Swaps in a minibinder for a Clostridium recombinase domain

This site asks a binder to cover greasy, largely helical surface while accommodating the acidic and basic side chains around it. The target is a resolvase/invertase-type recombinase catalytic domain-containing protein from Clostridium, and the binder has 63 residues. Nothing here is measured: all structures and effects on binding are model predictions.

Target sequence: MNIGYIRVSIVEQNESKQVEVLKKYNMDKVFTEKISAKNADRPELKAMIKFAREGDTIYVYSLDRLAKSTKDLLNIVKELQLKGIHLVSYKENMDTSTDIGKLMITMIDAIAEFERINLLERQKEGMAK

Starting binder: MSRKRRREISKEFLFSLLRAMSEEEKKIRKRNGGGKLSAKDIMEILEAVIRRAARFLEALENQ

Here is the predicted structure of the unmutated complex.
Amino acid sequence: MNIGYIRVSIVEQNESKQVEVLKKYNMDKVFTEKISAKNADRPELKAMIKFAREGDTIYVYSLDRLAKSTKDLLNIVKELQLKGIHLVSYKENMDTSTDIGKLMITMIDAIAEFERINLLERQKEGMAK
Amino acid sequence: MSRKRRREISKEFLFSLLRAMSEEEKKIRKRNGGGKLSAKDIMEILEAVIRRAARFLEALENQ
Repeated sequence: MNIGYIRVSIVEQNESKQVEVLKKYNMDKVFTEKISAKNADRPELKAMIKFAREGDTIYVYSLDRLAKSTKDLLNIVKELQLKGIHLVSYKENMDTSTDIGKLMITMIDAIAEFERINLLERQKEGMAK
Repeated sequence: MSRKRRREISKEFLFSLLRAMSEEEKKIRKRNGGGKLSAKDIMEILEAVIRRAARFLEALENQ
């Protein structure tokens, strides 16, 4: 099953570019998230992951429309991987079902760990003066 | 620099590296006609990633 995830701000509510791009994938189901600056809860993302089954593919316009941070992206990608769900992002040309997509997952993991280490180094720098 | 700004830079860095991987894979497949990626192909992709990372970090230092 081909599943689309579209995220827009409530203020703009303009999803036409994401829809146009994602039409190319013949999507069977679409989850649309409308998020305000005040409320960043993502019930449609949660519902989509619960709906998706092994062998399904999730399509997004860009990874920025899927994840709020590198850690968030890693968590989402790992959950999908555990469930056997594939991820495709148009803007990054990423497909986790491919050989290069698996290498990209390793890169996401490394960068998320690098970000975590940088937070620890800043705490140490405060002591080192 | 704010926590929000650092998070955005970290995402931009990651996405730039992923795009570099994709760009290099496309060049390799154009030469190879679309076969599986060899170990040599993977090393070329990683080299392209390292070059992109260096350029990104250099640009940040010059801001």

The binder's first helix lies along target M104, M107, I108 and I111, while a loop and the second helix reach target I100 and L103. Every swap is in the binder. Each design is built on and compared with the reference, the best so far, and its swaps carry forward only if it takes that place.

Predicted affinity improves after E25H. Histidine rests against target I100 as glutamate did, and binder L37 gains contact with target D99. Removing a negative charge near this hydrophobic residue and its acidic neighbour may be the benefit. This design becomes the reference.

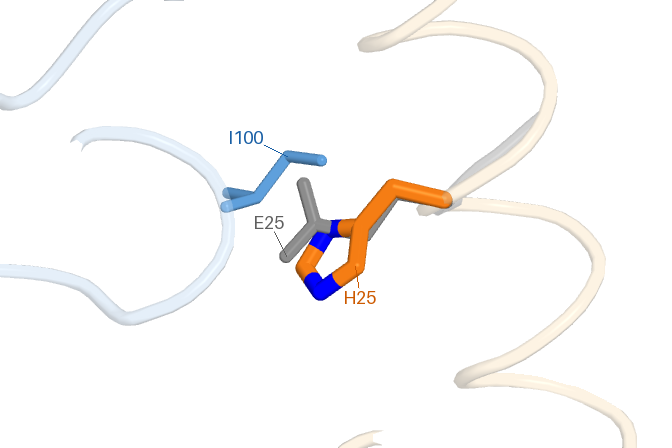
E25H beside target I100, with the old side chain gray, the new one orange and target residues blue. In every panel, a dashed line is a polar contact in that particular model; the text goes by what most predictions agree on, which may be fewer bonds.

For L18I+S22M, we expect weaker binding than the reference's. Isoleucine keeps target M107 and I108 but loses M104. Methionine reaches target N93, I100 and M104, where serine made only glancing contacts, yet binder L14 loses target M107. Branching near the backbone may fit poorly at position 18, though either swap could be responsible.

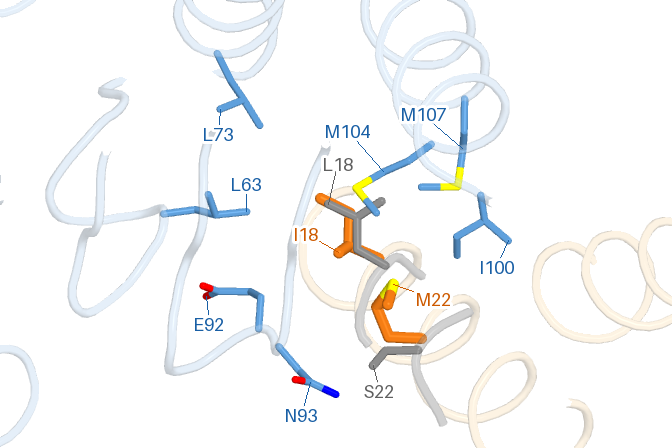
L18I+S22M among target N93, I100, M104 and M107.

With R6L+S10R in place, modelled binding stays about level. Leucine removes a positive charge near target R122 but finds no lasting partner. Arginine settles against target E115, which serine only brushed, without a salt bridge. Charges that look better matched bring no net gain.

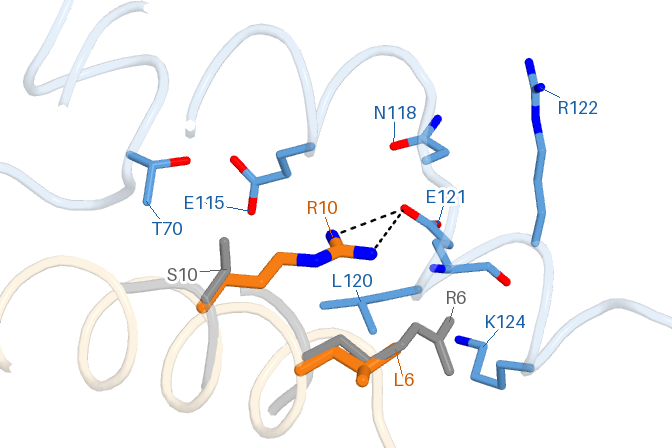
R6L+S10R near target E115 and R122.

Predicted binding by E8G+F15Y trails the reference's by a wide margin. Binder E8 lay near the like-charged target D64, and binder F15 against target L63 and D64. The variant cannot be placed reliably, so its contacts are unknown. Glycine may loosen the helix, or tyrosine's hydroxyl may be hard to accommodate.

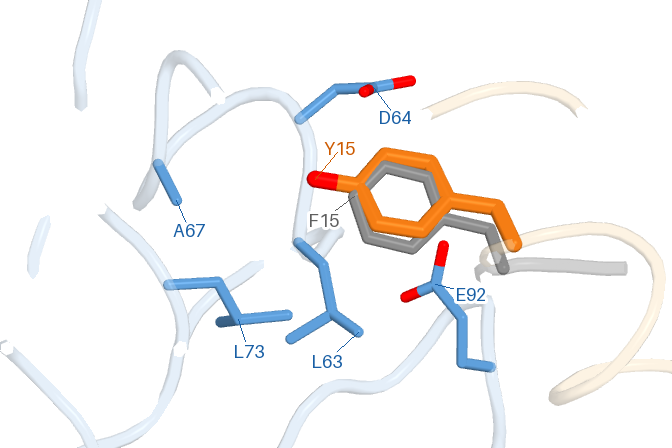
F15Y near target L63 and D64.

R6N is predicted to hurt binding. Asparagine makes no persistent contact, and binder R19 loses target E92. Relieving the apparent repulsion between binder R6 and target R122 is therefore not enough, and asparagine's weak preference for helices may contribute to the loss.

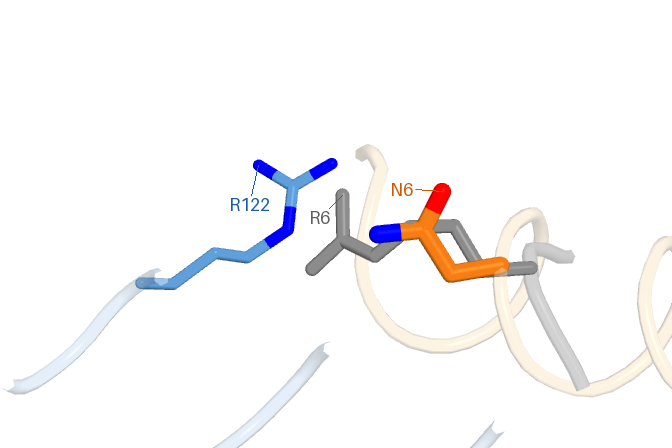
R6N near target R122.

Computed affinity drops sharply after L18M. Leucine nestled among target M104, M107 and I108, whereas the variant has no dependable placement. Since this swap is made alone and methionine is also hydrophobic, the position appears to need leucine's shape as well as its greasiness.

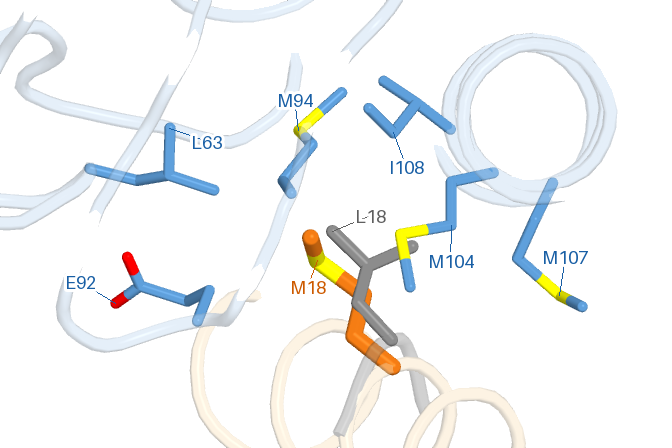
L18M among target M104, M107 and I108.

For S22E+L37F, expected binding is far weaker than the reference's. Binder S22 grazed target E92, N93 and M104, and binder L37 leaned on target D99 and I100. How the variant sits is uncertain. Charge repulsion from target E92 and crowding by the new ring are both possible causes.

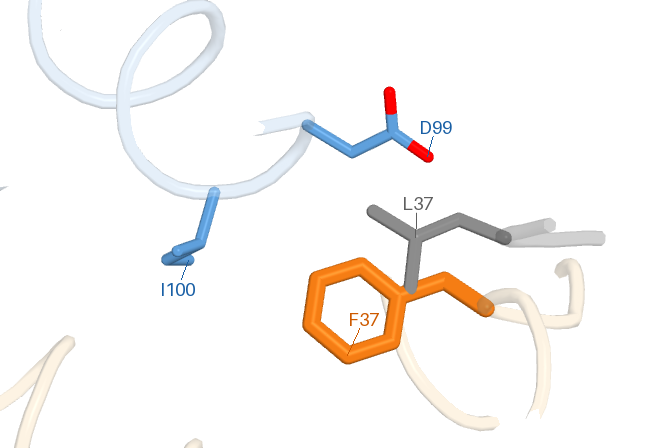
L37F beside target D99 and I100.

With E8D+L18Q in place, predicted binding falls steeply, and no trustworthy arrangement emerges. Aspartate retains the negative charge that lay near target D64. Glutamine puts a polar amide where leucine met target M104, M107 and I108. That is the likelier problem given L18M, although this pair does not isolate it.

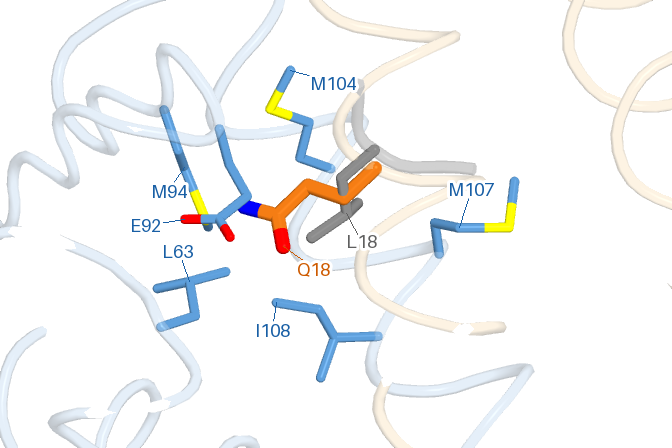
L18Q near target M104, M107 and I108, with the variant laid onto the earlier design's pose.

Modelled binding by R6W+I45M lags far behind the reference's. Bulky tryptophan replaces the arginine near target R122, and flexible methionine replaces the isoleucine touching target I100. The variant's position is unresolved, so contacts cannot explain the loss.

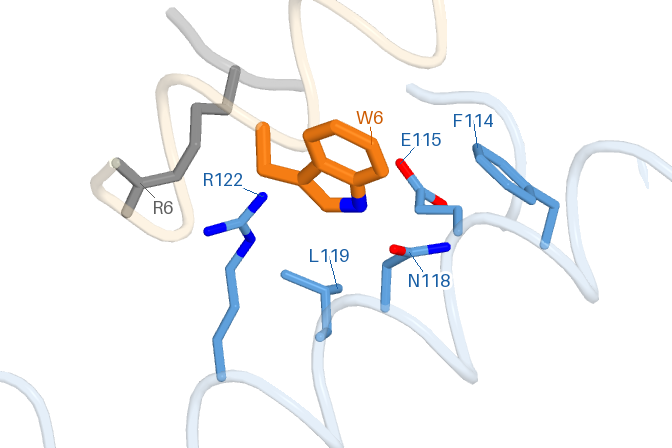
R6W near target F114, L119 and R122.

K11V is predicted neither to help nor to hurt binding appreciably. Lysine formed a salt bridge with target D64 and lay along K68 and S69, while valine keeps only S69. Elsewhere, binder I45 gains target L103 and binder L14 loses target M107. The salt bridge appears dispensable.

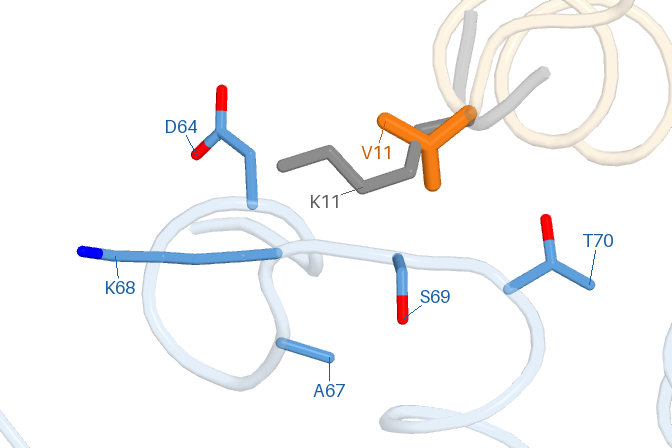
K11V near target D64, K68 and S69.

Predicted affinity is essentially unchanged after S10T. Threonine meets target E115 more fully than serine did, while binder L17 loses target I111. An added methyl group seems too little to matter here.

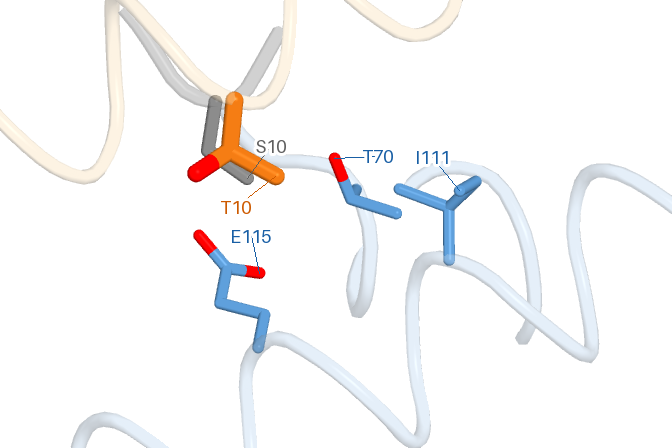
S10T near target T70, I111 and E115.

For R7E+F15Y, we expect binding to be weaker than the reference's. Glutamate gives up arginine's contact with target S69 and only skims E115. Tyrosine keeps target L63 and D64, but binder K11 loses target D64 and K68. Both designs containing F15Y fare worse, which casts suspicion on the hydroxyl, although each carries another swap.

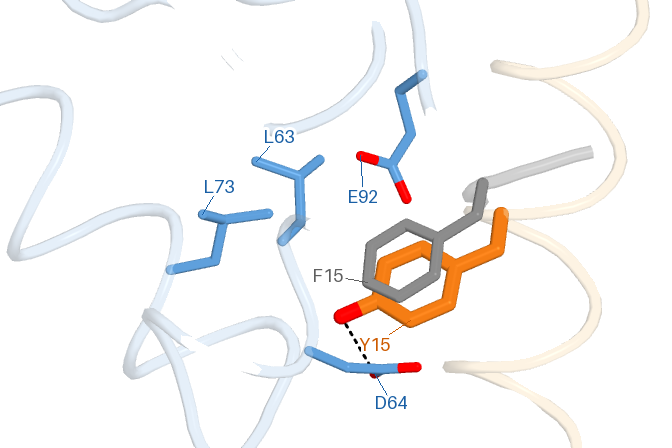
F15Y beside target L63 and D64.

With L17F+R19K in place, computed binding falls a long way. Binder L17 touched target I111, and binder R19 touched target E92. The variant has no credible docked arrangement. Lysine preserves the charge, so ring bulk is a tempting explanation, but the two effects are not separated.

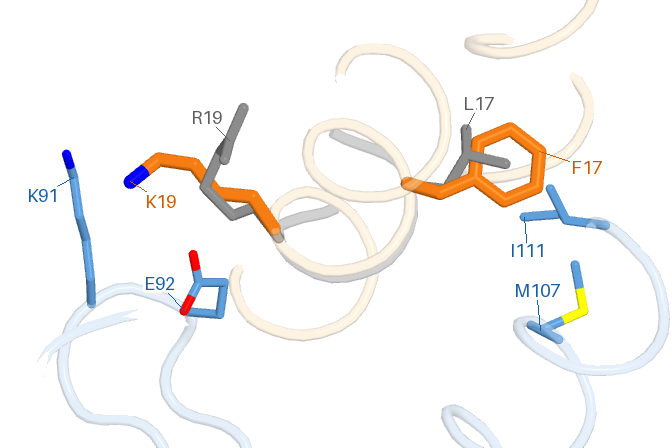
L17F+R19K near target I111 and E92.

Predicted binding by K11F+F15L surpasses the reference's. Phenylalanine trades lysine's salt bridge for broad contact with target D64, A67, K68, S69, T70 and L73. Leucine retains target L63 and D64, and binder R19 gains a salt bridge with target E92. The new ring plausibly fills space that valine could not reach, perhaps helped by the smaller neighbour at position 15. The pair is carried into the new reference.

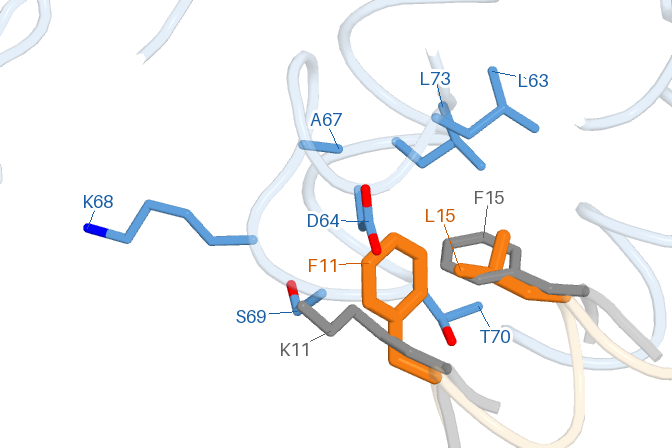
K11F+F15L against target L63, D64, A67, K68, S69, T70 and L73.

S10T+L14P hurts binding in the model. Leucine spanned target T70, M107, I108 and I111, but proline keeps only I111, and threonine loses serine's contact with target E115. S10T was neutral on the earlier reference, so suspicion falls on proline, which covers less surface and disrupts helical hydrogen bonding.

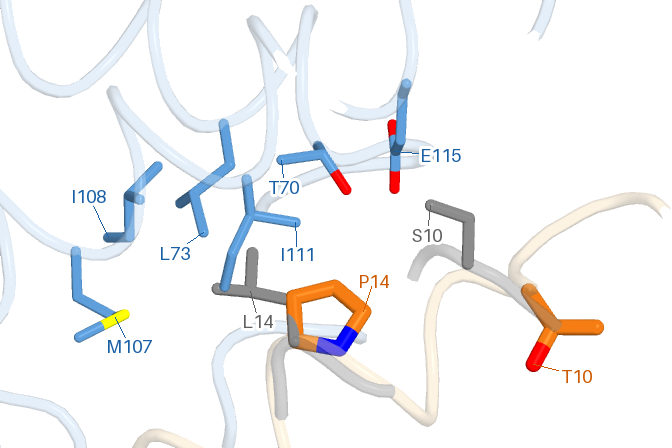
S10T+L14P near target M107, I108, I111 and E115.

Predicted affinity is reduced after R3M+H25F. Methionine just brushes target R122, where arginine had no lasting contact. Phenylalanine keeps target I100, but binder L37 loses a backbone hydrogen bond with target D99. A wholly nonpolar ring may suit this edge less well than histidine, though the swaps are not tested apart.

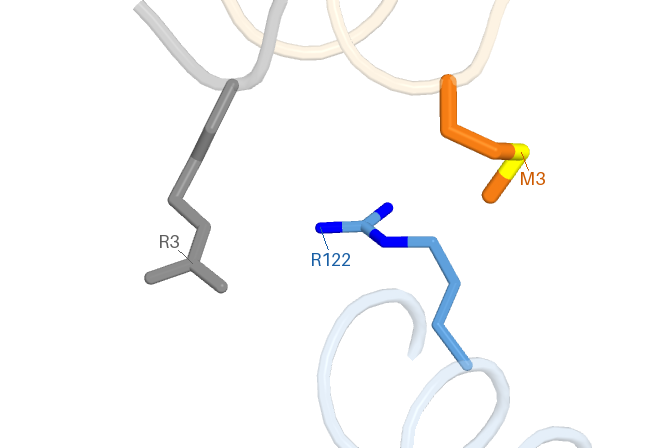
R3M near target R122, with the old binder laid onto the new pose.

For R19T+A39K, expected binding is weaker than the reference's. Short, neutral threonine loses arginine's salt bridge with target E92 and scarcely reaches that residue. Neither alanine nor lysine at position 39 engages the target consistently, so the lost charge pair is the more evident explanation.

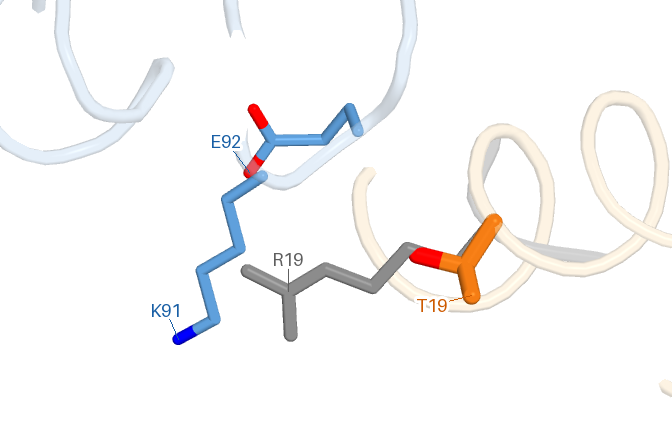
R19T near target K91 and E92.

With R3E+S10M in place, predicted binding rises. Glutamate forms a salt bridge with target R122 from a previously unengaged position. Methionine keeps serine's contact with target E115 and extends to the hydrophobic I111 and F114. Both changes make chemical sense, and their shares of the gain are unknown. This design becomes the reference.

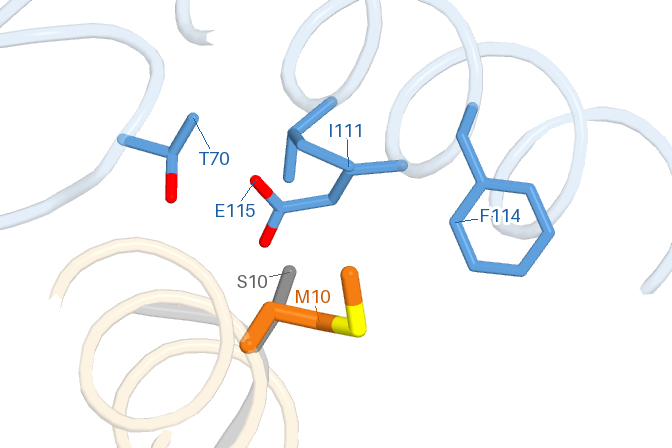
S10M against target I111, F114 and E115.

The best design overall carries R3E+S10M+K11F+F15L+E25H. It is predicted to bind far better than the starting binder, and its interface is modelled with confidence.

Final binder: MSEKRRREIMFEFLLSLLRAMSEEHKKIRKRNGGGKLSAKDIMEILEAVIRRAARFLEALENQ

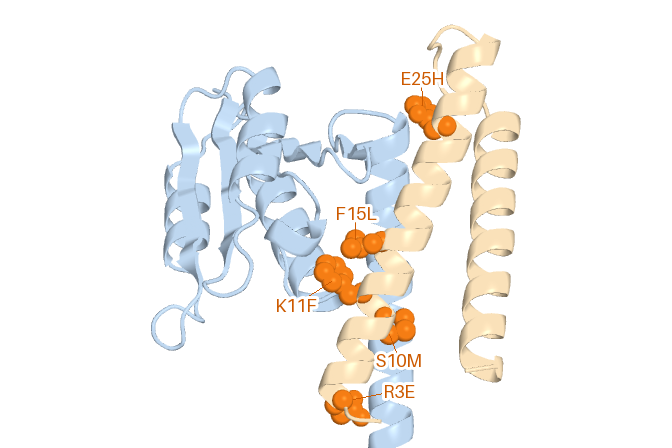
The final complex, with the target pale blue, the binder pale orange and side chains that differ from the start as orange spheres.

The predictions favor a binder whose first helix lays well-fitted nonpolar side chains along target M104, M107, I108 and I111. Binder L14 and L18 are central, supported by F13, L17 and M21, and the evidence for leucine is clearest at position 18. Binder L37, I45 and V49 extend the cover over target I100, L103 and M107. Also favored, though only as a pair, are an aromatic ring at position 11 against the target's A67 to L73 stretch and leucine at 15. The same holds for methionine at 10, reaching target I111 and F114, with glutamate at 3, facing target R122.

Around the rim, the predictions favor histidine at binder position 25 beside target I100, arginine at 19 opposite target E92, and a retained serine at 22, which hydrogen-bonds to target N93 and the E92 backbone. They argue against methionine at 18 and asparagine at 6. On the weaker evidence of paired swaps, the other changes to avoid are isoleucine or glutamine at 18, proline at 14, tyrosine at 15, a short neutral residue at 19, and phenylalanine at 17, 25 or 37.